Mutations in a minibinder designed against a DUF2218 domain-containing protein

The target was a DUF2218 domain-containing protein from Cyanophyceae.

Target sequence (possibly a single domain of the protein): MTESIALEARFAQEILDRFTARQSPPLQHALKACRRVHYDAQTGSIVLECPNRLLLKVIESLRSDLEAIAAPAQLHVVMAGKGRCYW

Starting binder sequence: SKEEEKEKEEYKRIFKVFIDVAIEVLEEELAYSDSEVYKKVLELMKRFKNASKEEYEEIVKEFEELKDDEEIYEILAVIDIILKFKEFMQ

The two are predicted to dock like this:
Amino acid sequence: MTESIALEARFAQEILDRFTARQSPPLQHALKACRRVHYDAQTGSIVLECPNRLLLKVIESLRSDLEAIAAPAQLHVVMAGKGRCYW
Amino acid sequence: SKEEEKEKEEYKRIFKVFIDVAIEVLEEELAYSDSEVYKKVLELMKRFKNASKEEYEEIVKEFEELKDDEEIYEILAVIDIILKFKEFMQ
């Protein structure tokens, strides 16, 4: 059980590390501007939490570039709870 | 080098996405607001999108004059990224 959780955490981290490392430098800048980048094992998704609507729209415009590298994981882009002030 | 040229092309492509989206968002905000600062930022973004090297330096100076304004605080990070992308492509 504890070993299972540790293995899942390592798997998630390996997915995120690969995703980040394969991005071009300007896309790495966009990802660093995200409030949080994490992996959701329930949905098999990389989740990008954006701090404002502007970054959200930029990331959505780059979705296909990001999805190509995220595969086989899905890509979910959401507003961060704190950043929801950008409406 | 060839890696530097490829990186510059990617920066140029991403710059276009950032600046086009910034213009769109600013136009949306100005549909419901009379902000003179946002109007000025929108004007600068439109000029910056297609700026020559000579225009670039003038536009950067005008952005620098606006950066202390609290009204644009929420979008300053994106403005700074756009300026950095354009500078990198020089």

All structures and binding outcomes described here were computed, and none was measured.

The first candidate introduced Glu7Asp, Ala22Gly and Glu74Ala into the starting binder, which served as the parent. Binder Glu7 had no stable contact with the target, while Ala22 and Glu74 only grazed target Leu54 and Asn52, respectively. The combination was predicted to be neutral, and the parent was retained. Ala74 rested against target Asn52 and formed a backbone hydrogen bond with it, and binder Phe85 gained contact with target Pro25. Positions 7 and 22 remained peripheral, so these mutations probably disturbed little that mattered.

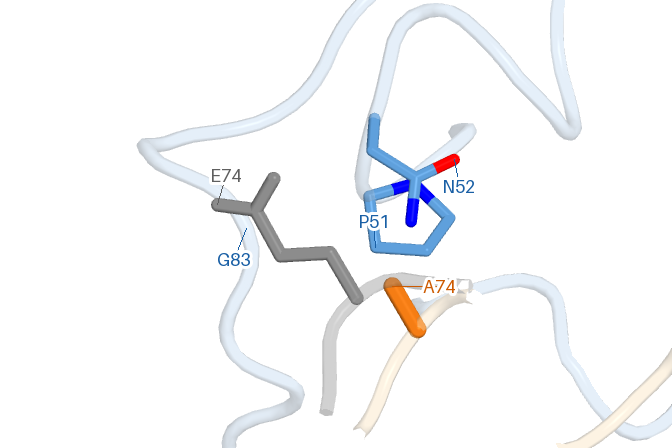
Glu74Ala near target Pro51 and Asn52, with the old binder overlaid on the new pose; in the close-ups, old side chains are gray, new ones orange and target residues blue. In every panel, a dashed line is a polar contact in that particular model; the text goes by what most predictions agree on, which may be fewer bonds.

Candidate 2 paired Arg13Lys with Ala22Gly. Binder Arg13, on helix 1, formed a salt bridge with target Asp65, and Ala22 lay at the edge of target Leu54. Computed binding went down, and the complex could not be modelled reliably. Since Gly22 had been tolerated in the first candidate, Lys13 was the likelier cause. Lysine keeps the positive charge but lacks the broad guanidinium group with which arginine can engage both oxygens of a carboxylate.

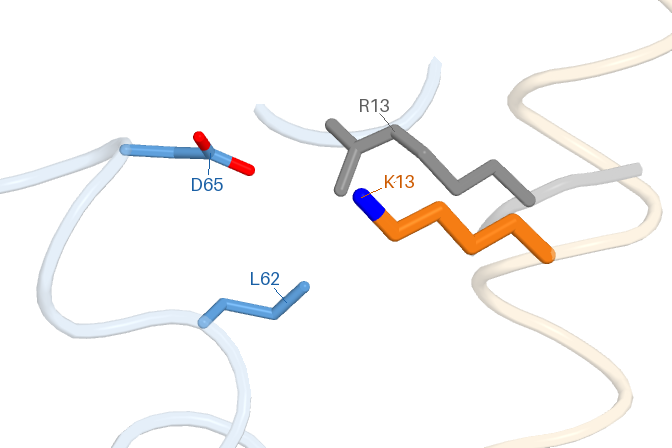
Arg13Lys shown with target Leu62 and Asp65.

Candidate 3 carried Glu10Leu and Glu24Lys. In the parent, binder Glu10 was hydrogen-bonded to Ser24 in a target loop, and binder Glu24 brushed target Lys57. The result was a large predicted loss, with no trustworthy binding position to inspect. Leucine cannot hydrogen-bond through its side chain, and a lysine at position 24 could repel target Lys57. Either or both may have contributed.

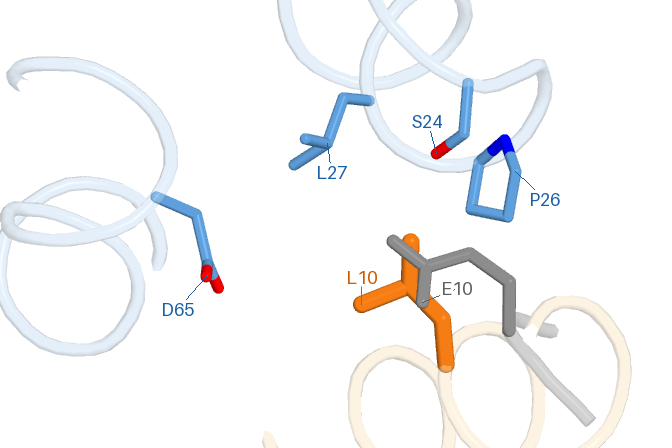
Glu10Leu among target Ser24, Pro26, Leu27 and Asp65.

In candidate 4, Glu7Met replaced a binder residue that stood clear of the target, and Glu28Trp replaced one that formed salt bridges with target Arg53 and Lys57. The calculation disfavored this pair. Neither new side chain made a lasting contact. The loss of the salt bridges was the most plausible explanation, as tryptophan offered the positively charged patch no countercharge and found no alternative packing.

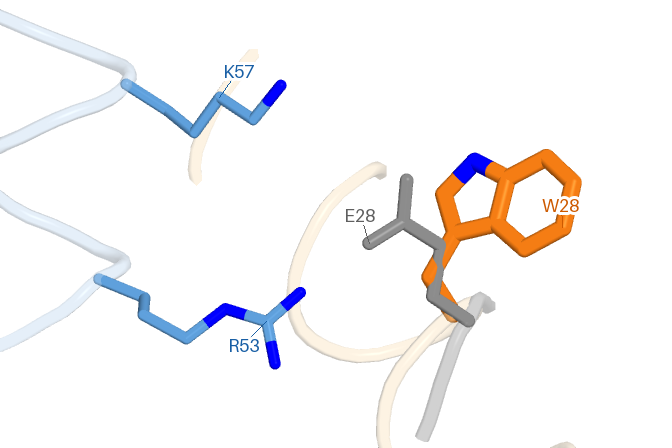
Glu28Trp beside target Arg53 and Lys57.

Candidate 5 contained only Phe85Ile, on helix 4, where the binder's aromatic ring lay against target Pro26. Computed binding went up, and this candidate became the parent. Ile85 still touched Pro26, while binder Ile14 lost its contact with target Leu62. The contacts alone did not explain the gain, although a smaller aliphatic side chain may have fitted more easily beside the rigid proline ring.

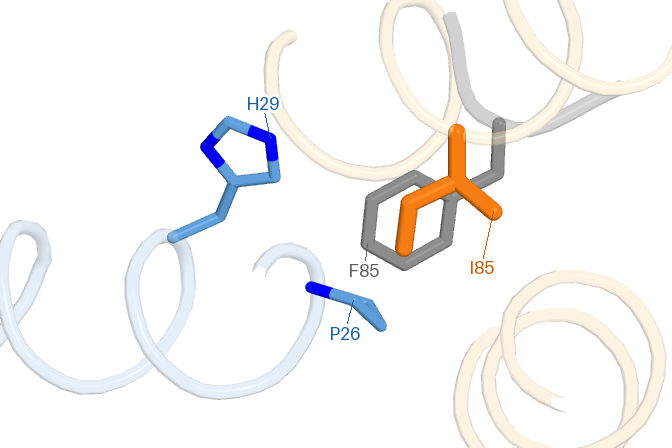
Phe85Ile with target Pro26 and His29.

Tyr11Met and Val17Ser, both on helix 1, made up candidate 6. Binder Tyr11 covered target Pro25 and Pro26, and Val17 sat against target Leu62. The pair was predicted to be strongly deleterious, and the binder's placement became uncertain. Aromatic rings stack well on proline, which a flexible methionine may not reproduce, and serine is a small, polar partner for leucine. Both hydrophobic contacts may therefore have suffered, but their shares could not be separated.

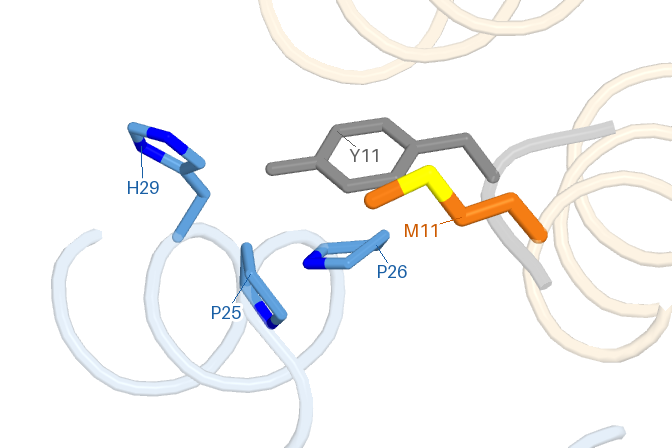
Tyr11Met alongside target Pro25, Pro26 and His29.

Candidate 7 shortened an acidic side chain through Glu74Asp. In the current parent, binder Glu74 shared a backbone hydrogen bond with target Asn52. Computed binding was essentially unchanged, and the mutation was not adopted. Asp74 preserved the bond, which had also appeared with alanine, suggesting that this interaction depended little on the side chain at position 74.

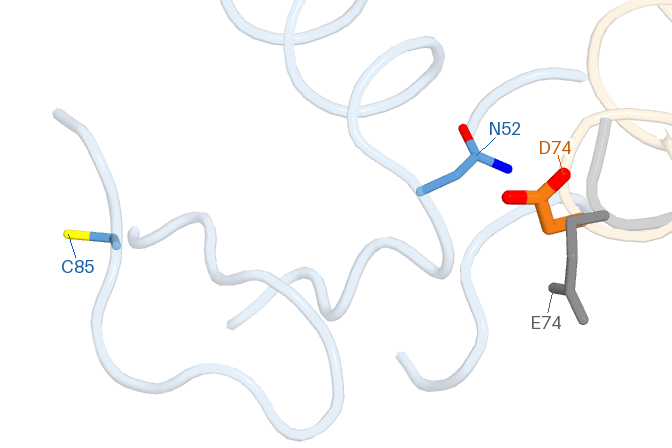
Glu74Asp near target Asn52 and Cys85.

Candidate 8 made the single mutation Ile14Val, at a binder position that contacted target Pro26 and Leu27. The calculation neither favored nor disfavored it, so Ile14 stayed. Valine reached the same target residues, and binder Glu10 additionally leaned on Pro26. The site apparently accepted either branched hydrophobic side chain, with little depending on isoleucine's extra carbon.

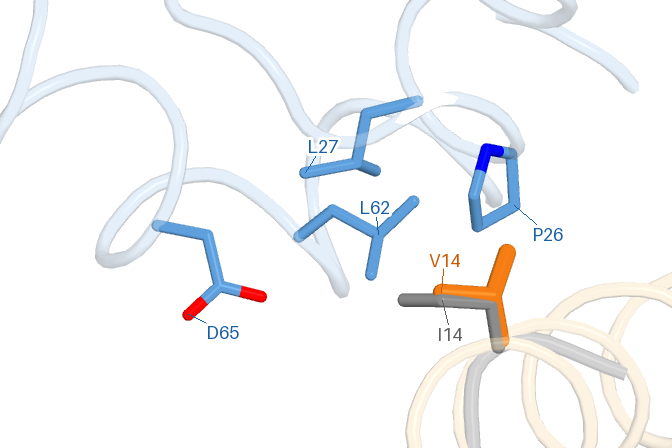
Ile14Val surrounded by target Pro26, Leu27, Leu62 and Asp65.

Candidate 9 combined Val25Phe and Ala31Gly. Binder Val25 touched target Leu54 and Lys57, whereas Ala31 had no persistent partner on the target. This combination gave a predicted gain and was carried forward as the parent. Phe25 kept the valine's contacts and extended to target Arg53, although binder Glu28 lost its salt bridge to that arginine. Gly31 remained off the interface. The ring probably helped by covering the leucine and the nonpolar stems of the basic residues, but it was not tested alone.

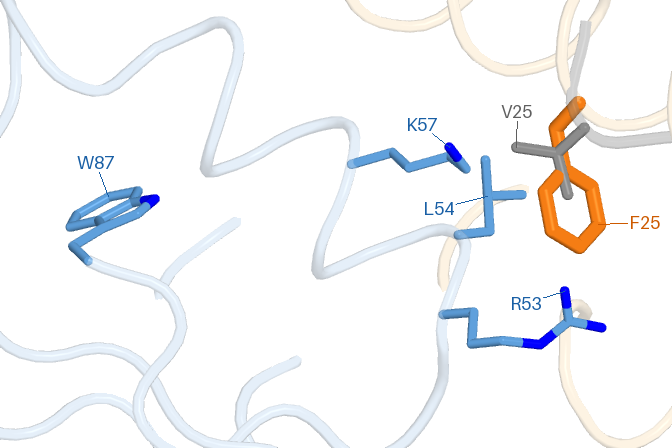
Val25Phe with target Arg53, Leu54, Lys57 and Trp87.

Candidate 10 altered two binder phenylalanines through Phe18Trp and Phe25Leu. Phe18 nestled against target Ala30 and Val58, and Phe25 spanned target Arg53, Leu54 and Lys57. Computed binding fell sharply, and no dependable arrangement of the chains emerged. Tryptophan may have been too bulky for the space between the target helices, while leucine may have surrendered some of the ring's coverage. Because the previous parent had been modelled in place with only valine at position 25, suspicion fell more on Trp18.

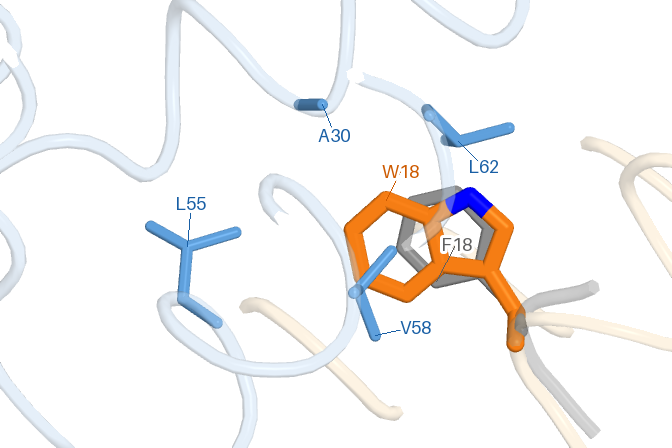
Phe18Trp among target Ala30, Leu55, Val58 and Leu62.

Candidate 11 brought Ala77Asn and Ile81Val into helix 4. Binder Ala77 did not consistently reach the target, and Ile81 lay against target His29. The calculation favored the candidate, which replaced the parent. Asn77 formed hydrogen bonds with target Asn52 and the backbone of target Ala33, while Val81 maintained the His29 contact. An amide can both donate and accept hydrogen bonds, making the new polar links a possible source of the gain, though the smaller Val81 could also have improved the fit.

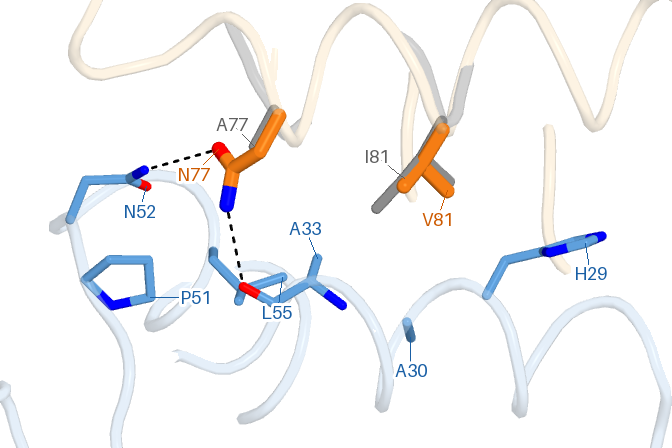
Ile81Val and Ala77Asn facing target His29, Ala30, Ala33 and Asn52.

Arg13Val and Phe25Tyr were examined together in candidate 12. Binder Arg13 still paired with target Asp65, and Phe25 lay across target Arg53, Leu54 and Lys57. A predicted loss followed. Tyr25 retained the phenylalanine's contacts, but Val13 made no steady contact, and binder Glu10 lost both its hydrogen bond and its packing with target Ser24. Together with candidate 2, this suggested that arginine helped secure this part of helix 1, although a cost from the tyrosine hydroxyl could not be excluded.

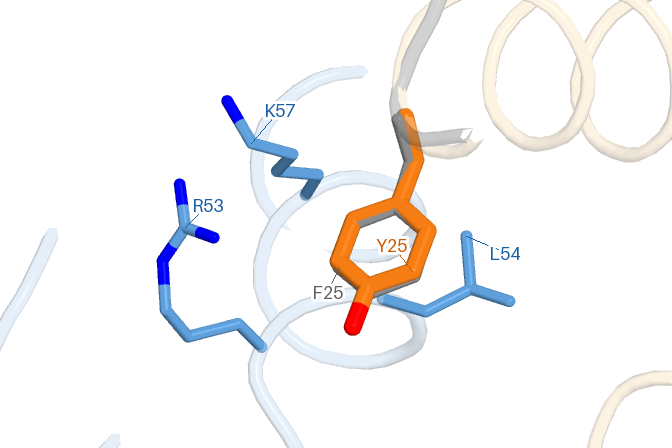
Phe25Tyr beside target Arg53, Leu54 and Lys57.

Candidate 13 comprised Glu7Leu, Lys84Ile and Ile85Leu. In the parent, binder Glu7 only skimmed target Pro25, Lys84 rested on target His29, and Ile85 now made just marginal contact with target Pro26 and His29. The set was predicted to be beneficial and became the new parent. Leu7 settled against Pro25, Ile84 against His29 and Leu85 against Pro26, while binder Tyr11 gained packing and a hydrogen bond with His29. Binder Glu10, however, left target Ser24 and approached the like-charged target Asp65. Better hydrophobic enclosure of the prolines and histidine probably outweighed that shift, but no single mutation could be credited.

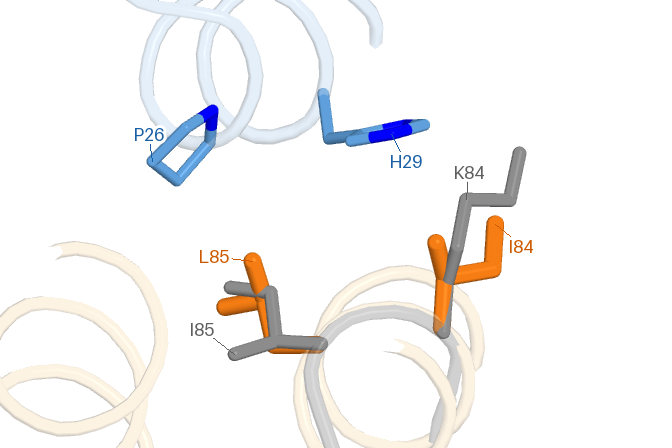
Ile85Leu and Lys84Ile with target Pro26 and His29.

Candidate 14 tested Asn77Pro alone. Binder Asn77 touched target Ala33 and hydrogen-bonded to its backbone and to target Asn52. The mutation was predicted to be neutral, and Asn77 was kept. Pro77 stayed against Ala33 without the hydrogen bonds, and binder Phe18 gained contact with target Leu55. Either the packing compensated, or those bonds contributed less than candidate 11 had suggested.

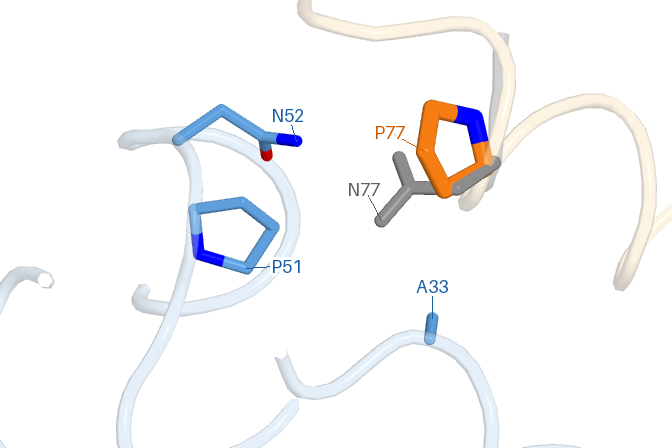
Asn77Pro near target Ala33, Pro51 and Asn52.

Candidate 15 carried Tyr11Leu, Phe18Arg and Val78Leu. Binder Tyr11 contacted target Pro25, Pro26 and His29, with a hydrogen bond to the histidine. Binder Phe18 met target Ala30 and Val58, and Val78 met target Leu54 and Leu55. The calculation strongly disfavored the combination and could not place the binder with confidence. Arg18 would have put a charge on a nonpolar surface, Leu11 lacked tyrosine's ring and hydroxyl, and Leu78 may have crowded the target leucines. Any of these could have caused the loss.

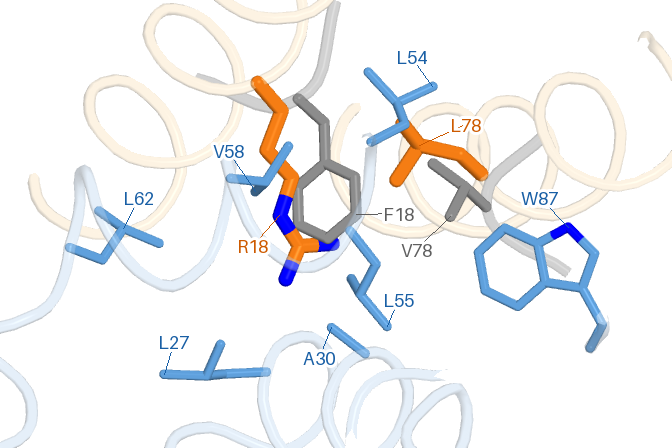
Phe18Arg and Val78Leu with target Ala30, Leu54, Leu55 and Val58.

Candidate 16 joined Val21Ala, Glu74Arg and Ile75Leu. Binder Val21 contacted target Lys57 and Val58, Glu74 lay against target Asn52 with a backbone hydrogen bond, and Ile75 touched target Leu54. Computed binding went down. Ala21 kept the same partners, Arg74 kept only the hydrogen bond, and Leu75 reached both Asn52 and Leu54. Elsewhere, binder Ala22 met Leu54 and Glu24 formed a salt bridge with Lys57, but Tyr11 lost its hydrogen bond to target His29 and Asn77 its packing against target Ala33. Thinner packing at position 21 may have shifted the binder, though the mixed contact changes did not identify a cause.

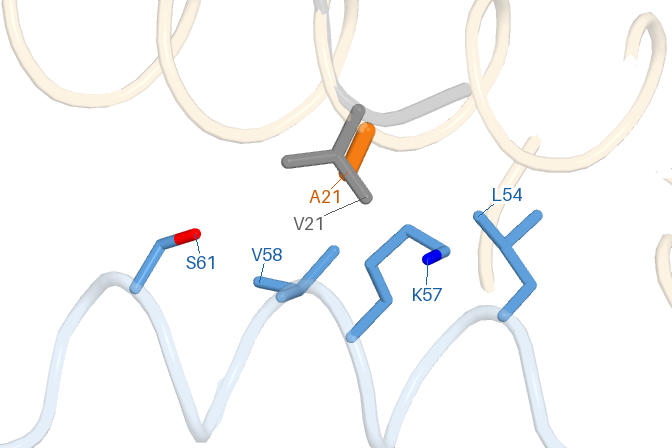
Val21Ala opposite target Leu54, Lys57, Val58 and Ser61.

The best design overall was candidate 13, which showed a large predicted gain over the start and a confidently modelled interface. Its accumulated mutations were Glu7Leu, Val25Phe, Ala31Gly, Ala77Asn, Ile81Val, Lys84Ile and Phe85Leu.

Final binder sequence: SKEEEKLKEEYKRIFKVFIDVAIEFLEEELGYSDSEVYKKVLELMKRFKNASKEEYEEIVKEFEELKDDEEIYEILNVIDVILILKEFMQ

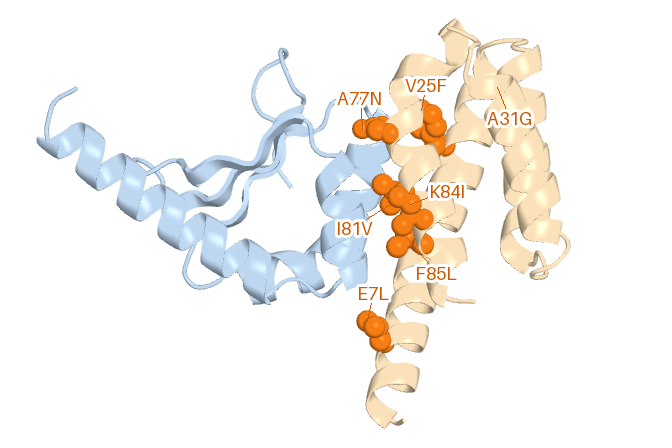
The final complex, with the target in pale blue, the binder in pale orange and side chains that differ from the start as orange spheres.

Overall, the predictions favored a hydrophobic face on binder helices 1 and 4, bordered by complementary charges. Around target Pro25, Pro26, Leu27 and His29, they favored Tyr11 accompanied by aliphatic residues at binder positions 7, 14, 81, 84 and 85. The surface formed by target Ala30, Leu54, Leu55, Val58 and Leu62 was matched by binder Phe18 and the branched Val17, Val21, Ile75 and Val78, with Phe25 extending over target Arg53 and Lys57. The preferred charges were binder Arg13 opposite target Asp65, and Glu28 and Glu29 opposite target Lys57 and Arg53. Binder positions 14, 74 and 77 tolerated some substitution.

The predictions argued against replacing Tyr11 or Arg13, enlarging or charging position 18, putting serine at 17 or alanine at 21, and removing the acid at 28. The pairing of Leu10 with Lys24 was also strongly disfavored. Each of these cautions came from candidates with several mutations, so the individual assignments remained inferences.